Client: A tryptophan sits beside a phenylalanine on a helix of my target, a DUF4431 domain-containing protein from Enterobacterales. How does my nanobody meet that site?

The target sequence: MKKCTCALLLLASFCASAQSINHSVLQKSLKPWHPIIFSENGGVIRLTMNEDRVSNEIYESVILMGVCTPLWFEAKKTAYLNKIKEIHVLNRNSRSGFIFESPKSSCEEVGKAKGDGGKIVIAAHTHSK

The starting nanobody: ELQLVESGGGLVQAGGSLTVSCAASGRTSSIDVMGWSRQAPGKERELVAGIISSGFTFYADTVKGRFTISRDNAKNTLYLQMNSLKPEDTAMYYCAALLRSPDGGSELYWGQGTQVTVSG

Backbone model:
């Protein structure tokens, strides 16, 4: 059917270009870590890193440089992270890692922190998987 | 309202060191985060290092261990000490600052950039 062919082509193009703002921002900012998998479902972002183990150092770097820095310096006044409840930073097999809670508000709190507060704010909004 | 002026860029040989500076003037008391980004010819701008008003620092993996960000609050000046420089560090380096606005939002300011060229 001629109409079905055109609709399928348009849907395929739309689906191929229909990335969330979160995916677009994080794809660029996470490039140095070469993440294997990105998924976003139900307000949860899951990042599978190319690491056997996600150390505290890797986790903190991903949160500060990968997640928060674009909010602070690039994606301000966009929908970036607006409805995201959690970001999971997971090892290569997606079985273990850390979960960053309420990422938009947590990043804003990190940016305002005093003293040693930045690490404390990250820890206060983190739990293990 | 806030002005950022970078300086200290130049030509340096691979393995060398260089410090770039960013002088801030205007609404400096409202700064929550400062940072450096860089852009090489034909590439996208990438974030290099940042410092939160608390003094907590963070770095891109490509520069960690070689670059040190610091801030002198008395002089309202941000520094980036770059050691063990590589040709891949050649770029225009830009200073950025994120300020609290009076309405509770945030305002982002950029400097004009300073060129760092690493030869050899």
């Amino acid at each position: 059917m001629k109409k079905c062919t055109c609709a399928l082509l348009l849907l395929a193009s739309f689906c191929a270009s229909a990335q969330s703002i979160n995916h677009s921002v994080l794809q660029k900012s996470l490039k140095p870590w070469h993440p294997i998998i990105f998924s976003e479902n139900g307000g949860v972002i899951r990042l599978t890193m190319n690491e056997d183990r996600v150390s505290n150092e890797i986790y903190e770097s991903v949160i500060l440089m990968g997640v928060c820095t674009p909010l602070w310096f690039e994606a301000k006044k966009t929908a970036y992270l607006n409805k995201i409840k959690e970001i999971h930073v997971l090892n290569r097999n997606s079985r273990s890692g850390f979960i960053f809670e309420s990422p938009k508000s947590s990043c804003e709190e990190v940016g305002k922190a005093k003293g040693d507060g930045g690490k404390i704010v990250i820890a206060a909004h983190t739990h293990s998987k | 309202e806030l002005q950022l002026v970078e300086s200290g860029g130049g030509l340096v040989q691979a393995g060398g060191s260089l410090t770039v500076s960013c002088a801030a003037s205007g609404r400096t008391s409202s700064i929550d985060v400062m940072g450096w980004s860089r852009q090489a010819p034909g590439k996208e701008r990438e974030l290099v290092a940042g410092i939160i008003s608390s003094g907590f620092t963070f770095y891109a993996d490509t520069v960690k261990g070689r670059f040190t960000i610091s801030r002198d609050n008395a002089k309202n000046t941000l520094y980036l000490q770059m050691n063990s420089l590589k040709p891949e560090d050649t770029a225009m380096y830009y200073c950025a600052a994120l300020l609290r606005s009076p309405d509770g939002g945030s305002e982002l300011y950029w400097g004009q950039g300073t060129q760092v060229t690493v030869s050899g």

Consultant: All three binder CDR loops touch that tryptophan, Trp72. The target's Phe73, Leu64 and Met65 extend the hydrophobic surface, and the binder also reaches the target's Gly111 to Ala113. Every structure and binding effect discussed here is computed, not measured. Numbering is sequential along each chain and follows no antibody scheme.

Client: What happens with tyrosine in place of Phe56, in the binder's CDR2?

Consultant: Phe56 rests against the target's Leu64 and Lys119. Predicted binding is reduced. The mutant has no reliable pose, so contacts cannot explain the effect of the added hydroxyl.

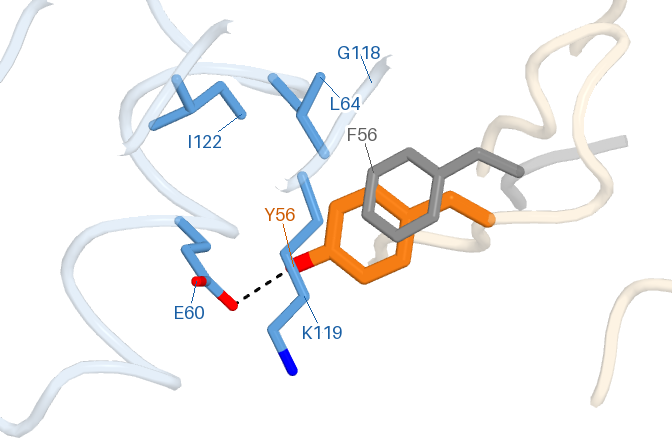
Tyrosine (orange) in place of binder Phe56 (gray), with target residues including Leu64 and Lys119 in blue. These views use one predicted model apiece and draw its polar contacts as dashes; the discussion ignores those that don't recur across predictions.

Client: And arginine in place of Phe58, with tyrosine in place of Leu108?

Consultant: Phe58 in CDR2 contacts the target's Leu64, Met65 and Trp72, while Leu108 in CDR3 meets target Phe73. This mutant is a far poorer predicted binder and cannot be placed with confidence. A charge on that hydrophobic patch is plausibly costly, though either mutation could be responsible.

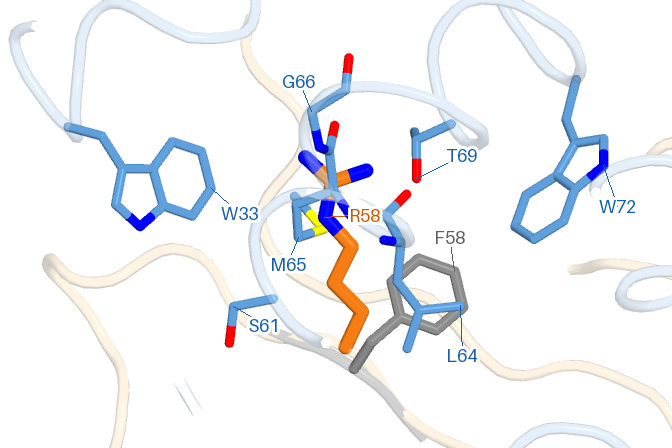
Arginine in place of Phe58, overlaid on the earlier pose with target Leu64, Met65 and Trp72.

Client: What about aspartate in place of Ser30 and glutamate in place of Ile52?

Consultant: Ser30 in CDR1 makes no lasting contact, and Ile52 in CDR2 leans on target Trp72. Predicted affinity decreases sharply. No dependable pose emerges, but burying a carboxylate against the tryptophan is a likely penalty.

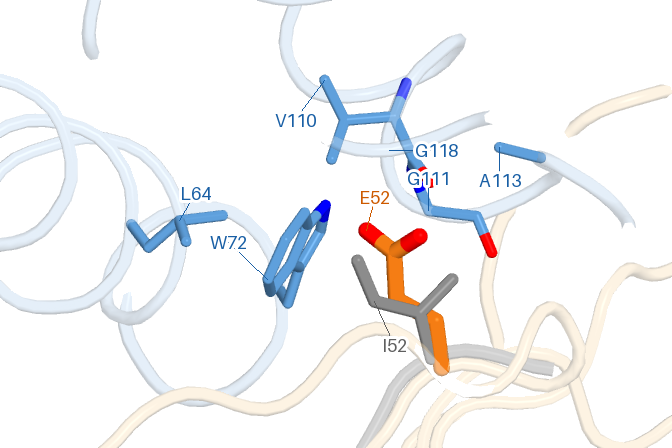
Glutamate in place of Ile52, overlaid on the earlier pose with target Trp72, Val110 and Gly111.

Client: Suppose the binder has leucine in place of Ile52 and arginine in place of Ser54?

Consultant: Ile52 touches target Trp72, while its CDR2 neighbour Ser54 only grazes the target around Ala113 and Gly115. The mutant is expected to be a much weaker binder. Its pose is uncertain, and the two effects cannot be separated.

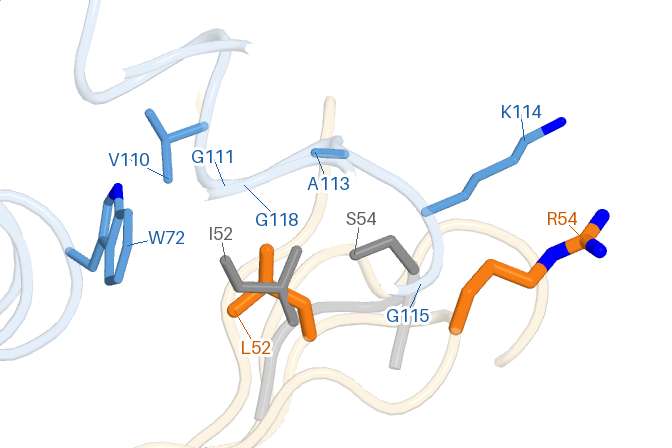
Leucine in place of Ile52 and arginine in place of Ser54, with target Trp72, Ala113 and Lys114.

Client: And leucine in place of Ile52 alongside tyrosine in place of Phe56?

Consultant: Between them, the original residues cover target Trp72, Leu64 and Lys119. Predicted binding is greatly reduced, with no trustworthy pose. The drop exceeds that for tyrosine alone, suggesting that leucine adds a cost in this background.

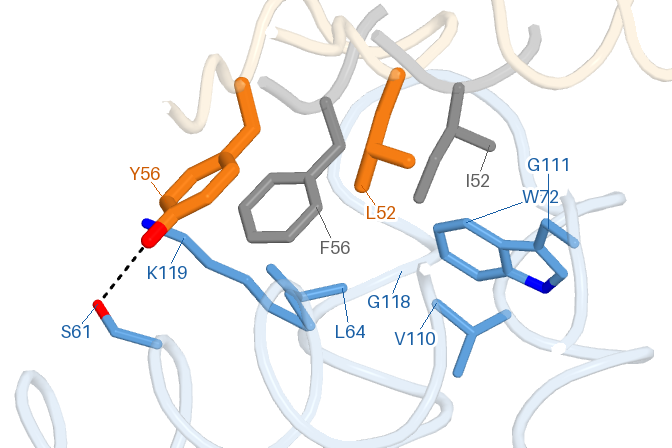
Tyrosine in place of Phe56 and leucine in place of Ile52, with target Leu64, Trp72 and Lys119.

Client: How about lysine in place of Gly35 and tryptophan in place of Ile52?

Consultant: Gly35 in CDR1 brushes target Phe73, next to the Trp72 that binder Ile52 contacts. The pair is predicted to impair binding severely. The mutant's placement is unresolved. Both mutations add bulk, which may crowd the target's two aromatic side chains.

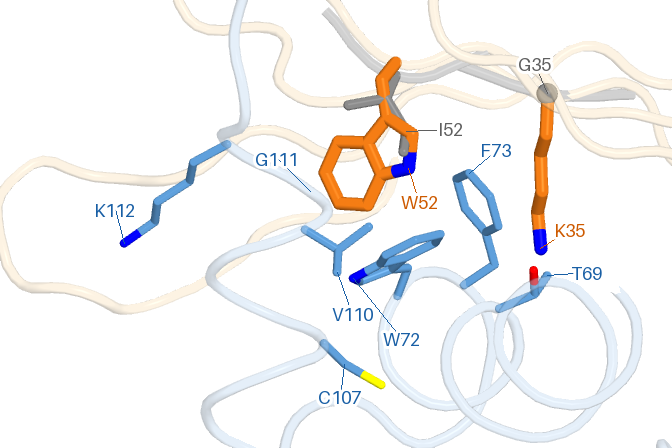
Tryptophan in place of Ile52 and lysine in place of Gly35, overlaid on the earlier pose with target Trp72 and Phe73.

Client: What of tyrosine in place of Asp32 and tryptophan in place of Leu98?

Consultant: Asp32 in CDR1 lies against target Gly111 and Lys112, and Leu98 in CDR3 against target Trp72. Predicted affinity decreases steeply, and no pose is convincing. Either larger ring might fit badly, or the binder may miss having an acid near the target's lysine.

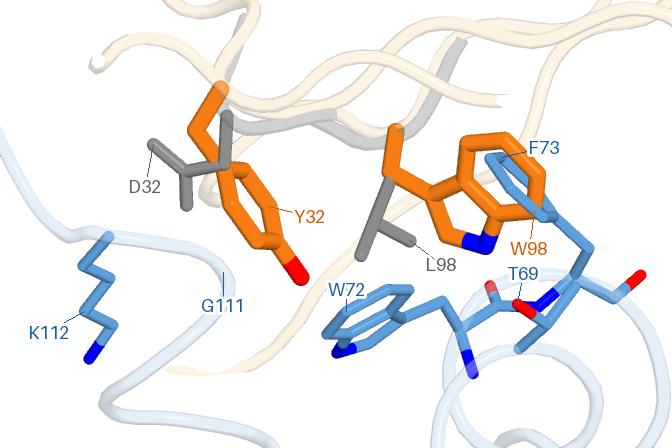
Tryptophan in place of Leu98 and tyrosine in place of Asp32, overlaid on the earlier pose with target Trp72, Gly111 and Lys112.

Client: And isoleucine in place of Phe58, with histidine in place of Tyr59?

Consultant: Phe58 spans target Leu64, Met65 and Trp72, whereas Tyr59, also in CDR2, just skims Met65. This is a much poorer predicted binder, without a settled pose. Isoleucine keeps the position hydrophobic, so the ring's shape may matter, although histidine could contribute too.

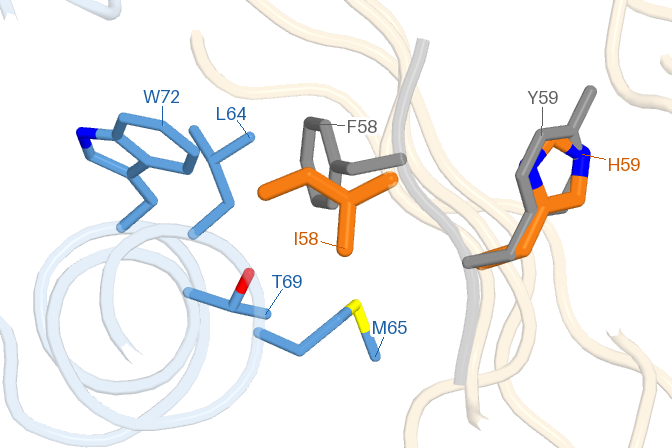
Isoleucine in place of Phe58 and histidine in place of Tyr59, overlaid on the earlier pose with target Leu64, Met65 and Trp72.

Client: What does serine in place of Phe58 do, together with aspartate in place of Ser106?

Consultant: Phe58 covers that same hydrophobic patch, and Ser106 in CDR3 hydrogen-bonds to target Lys76. Predicted binding is reduced, so the starting design remains the current lead. The new contacts are uncertain, but losing the ring is a plausible cause.

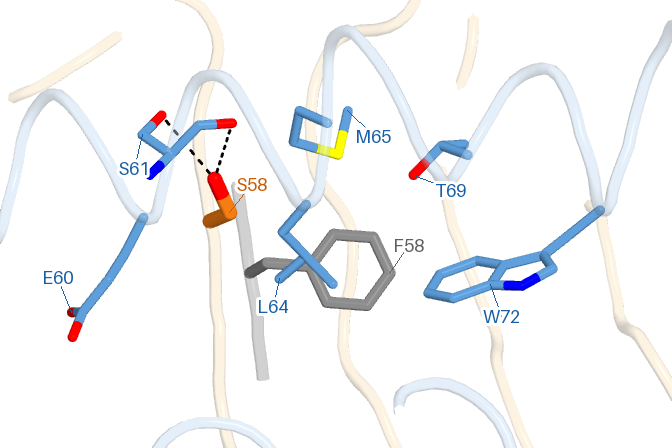
Serine in place of Phe58, with target Leu64, Met65 and Trp72.

Client: What about arginine in place of Ser53 and tyrosine in place of Leu98?

Consultant: Ser53 in CDR2 hydrogen-bonds to the backbone of target Ala113, and Leu98 touches target Trp72. Predicted affinity increases, and this mutant becomes the current lead. Arg53 lies along target Lys112 and forms a backbone-to-backbone hydrogen bond with target Gly111, while Tyr98 keeps the tryptophan contact. Binder Arg100 also no longer sits near target Lys114, which may ease repulsion. Neither mutation can be credited alone.

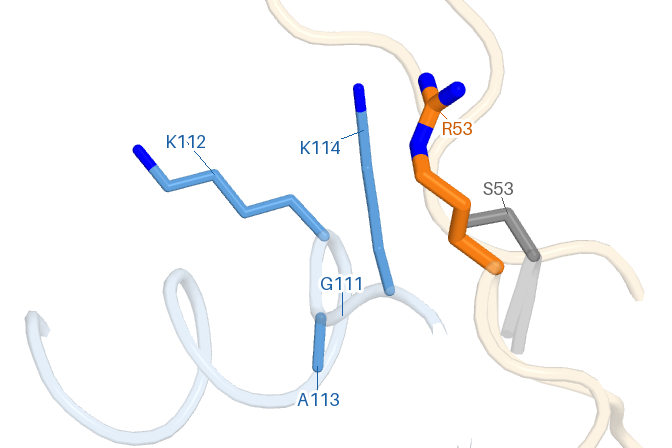
Arginine in place of Ser53, with target Gly111, Lys112, Ala113 and Lys114.

Client: On that lead, what does leucine in place of Ile52 do by itself?

Consultant: Here Ile52 contacts target Trp72, Val110 and Gly111. The mutant is a better predicted binder, so leucine is carried forward. It touches just Trp72 and Val110, so the contacts do not explain the gain. Both earlier mutants containing it fared badly, which suggests that its effect depends on the surrounding residues.

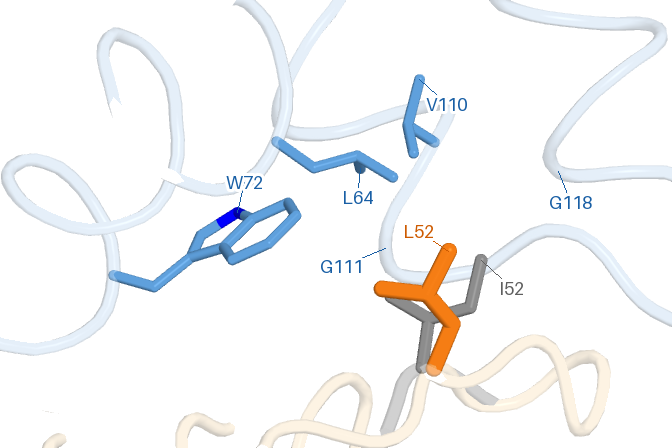
Leucine in place of Ile52, with target Trp72, Val110 and Gly111.

Client: And tyrosine in place of Phe56, with serine in place of Gly105?

Consultant: Phe56 still meets target Leu64 and Lys119, while Gly105 in CDR3 has no persistent contact. Predicted binding is improved, and both mutations join the current lead. Tyr56 keeps the same partners and Ser105 gains none, so the contacts offer no reason. Since tyrosine alone was unfavourable at the start, either the serine or the changed background presumably matters.

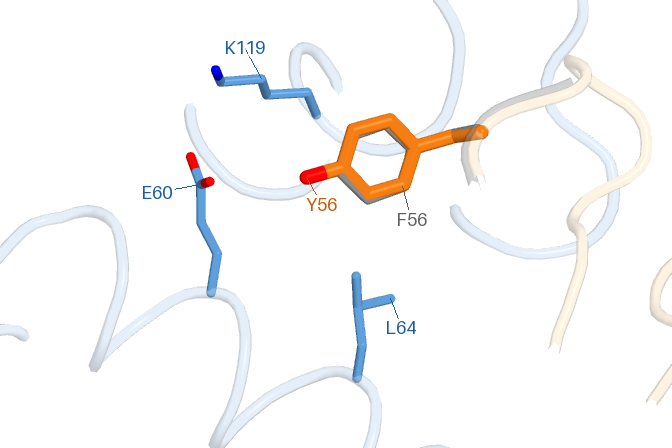
Tyrosine in place of Phe56, with target Glu60, Leu64 and Lys119.

Client: How do methionine in place of Phe58 and tyrosine in place of Ala96 fare?

Consultant: Phe58 sits on target Leu64, Met65 and Trp72, and Ala96 in CDR3 on target Phe73. This mutant is expected to be a far weaker binder than the current lead, and it lacks a credible pose. Methionine may substitute poorly for a flat ring, or tyrosine may overfill the alanine's space.

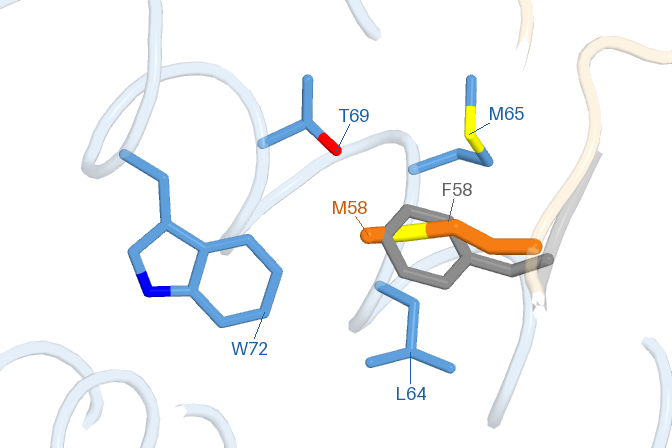
Methionine in place of Phe58, overlaid on the earlier pose with target Leu64, Met65 and Trp72.

Client: What about lysine in place of Leu52 and threonine in place of Tyr98?

Consultant: In the current lead, Leu52 touches target Trp72 and Val110. Tyr98 contacts target Trp72 and Glu108, hydrogen-bonding to the latter. Predicted affinity decreases greatly. The binder adopts a different pose, with Lys52 hydrogen-bonding to the backbone of target Ala123 and Thr126, and Thr98 against target Ala124. Losing two partners of Trp72 probably undermines the original arrangement.

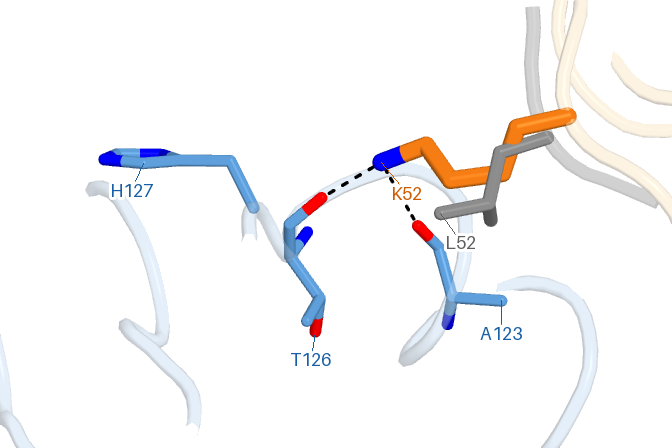
Lysine in place of Leu52, with the old binder overlaid on the new pose beside target Ala123, Thr126 and His127.

Client: And leucine in place of Met34, with methionine in place of Tyr98?

Consultant: Met34 in CDR1 makes only glancing contact with target Phe73, while Tyr98 engages target Trp72 and Glu108. The pair is predicted to impair binding heavily. Leu34 still only grazes Phe73, and Met98 keeps Trp72 but loses Glu108. Binder Arg100 also comes close to target Lys112. The lost hydrogen bond and added repulsion are likely contributors, though neither mutation is isolated.

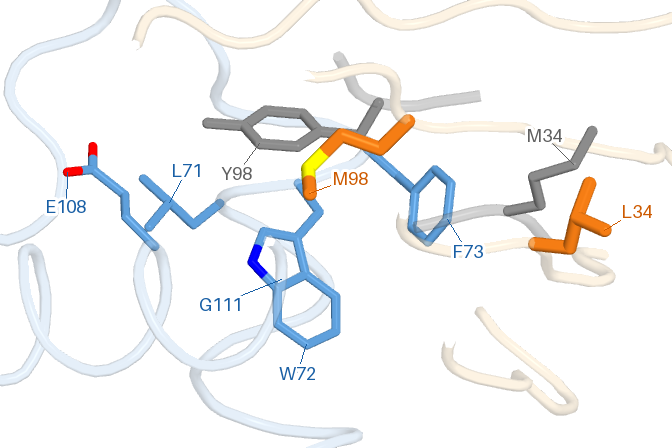
Methionine in place of Tyr98 and leucine in place of Met34, with target Trp72, Phe73 and Glu108.

Client: Which design stands best overall?

Consultant: The current lead, carrying Leu52, Arg53, Tyr56, Tyr98 and Ser105. It is a far better predicted binder than the start, and its interface is modelled with confidence.

Its sequence: ELQLVESGGGLVQAGGSLTVSCAASGRTSSIDVMGWSRQAPGKERELVAGILRSGYTFYADTVKGRFTISRDNAKNTLYLQMNSLKPEDTAMYYCAAYLRSPDGSSELYWGQGTQVTVSG

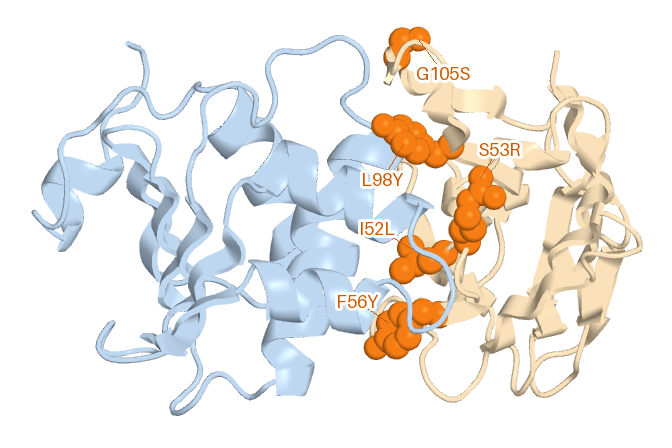
The whole final complex, with the target pale blue, the binder pale orange and side chains that differ from the start as orange spheres.

Client: So what does this target want from a binder?

Consultant: The predictions favor close hydrophobic cover of the target's Trp72, supplied by binder Val33, Leu52, Phe58 and Tyr98, and of its Phe73, supplied by binder Val33, Leu47, Ala96 and Leu108. They favor phenylalanine at binder position 58, where every replacement fares worse, though always alongside another mutation. Position 52 appears to suit a medium aliphatic side chain, and position 98 a tyrosine, which can both touch the tryptophan and hydrogen-bond to target Glu108.

Around that core, the favored binder has an aromatic ring at 56 against target Leu64 and Lys119, Arg53 along target Lys112 and Lys114, and a backbone hydrogen bond from Ser54 to target Ala113. Its framework Glu44 forms a salt bridge with target Lys28.

As far as paired mutations can show, the predictions disfavor charges at binder positions 52 and 58, and extra bulk at 35 or 96 beside target Phe73. They also suggest keeping binder Arg100 clear of the target's lysines, and revisiting conservative mutations once their neighbours have changed.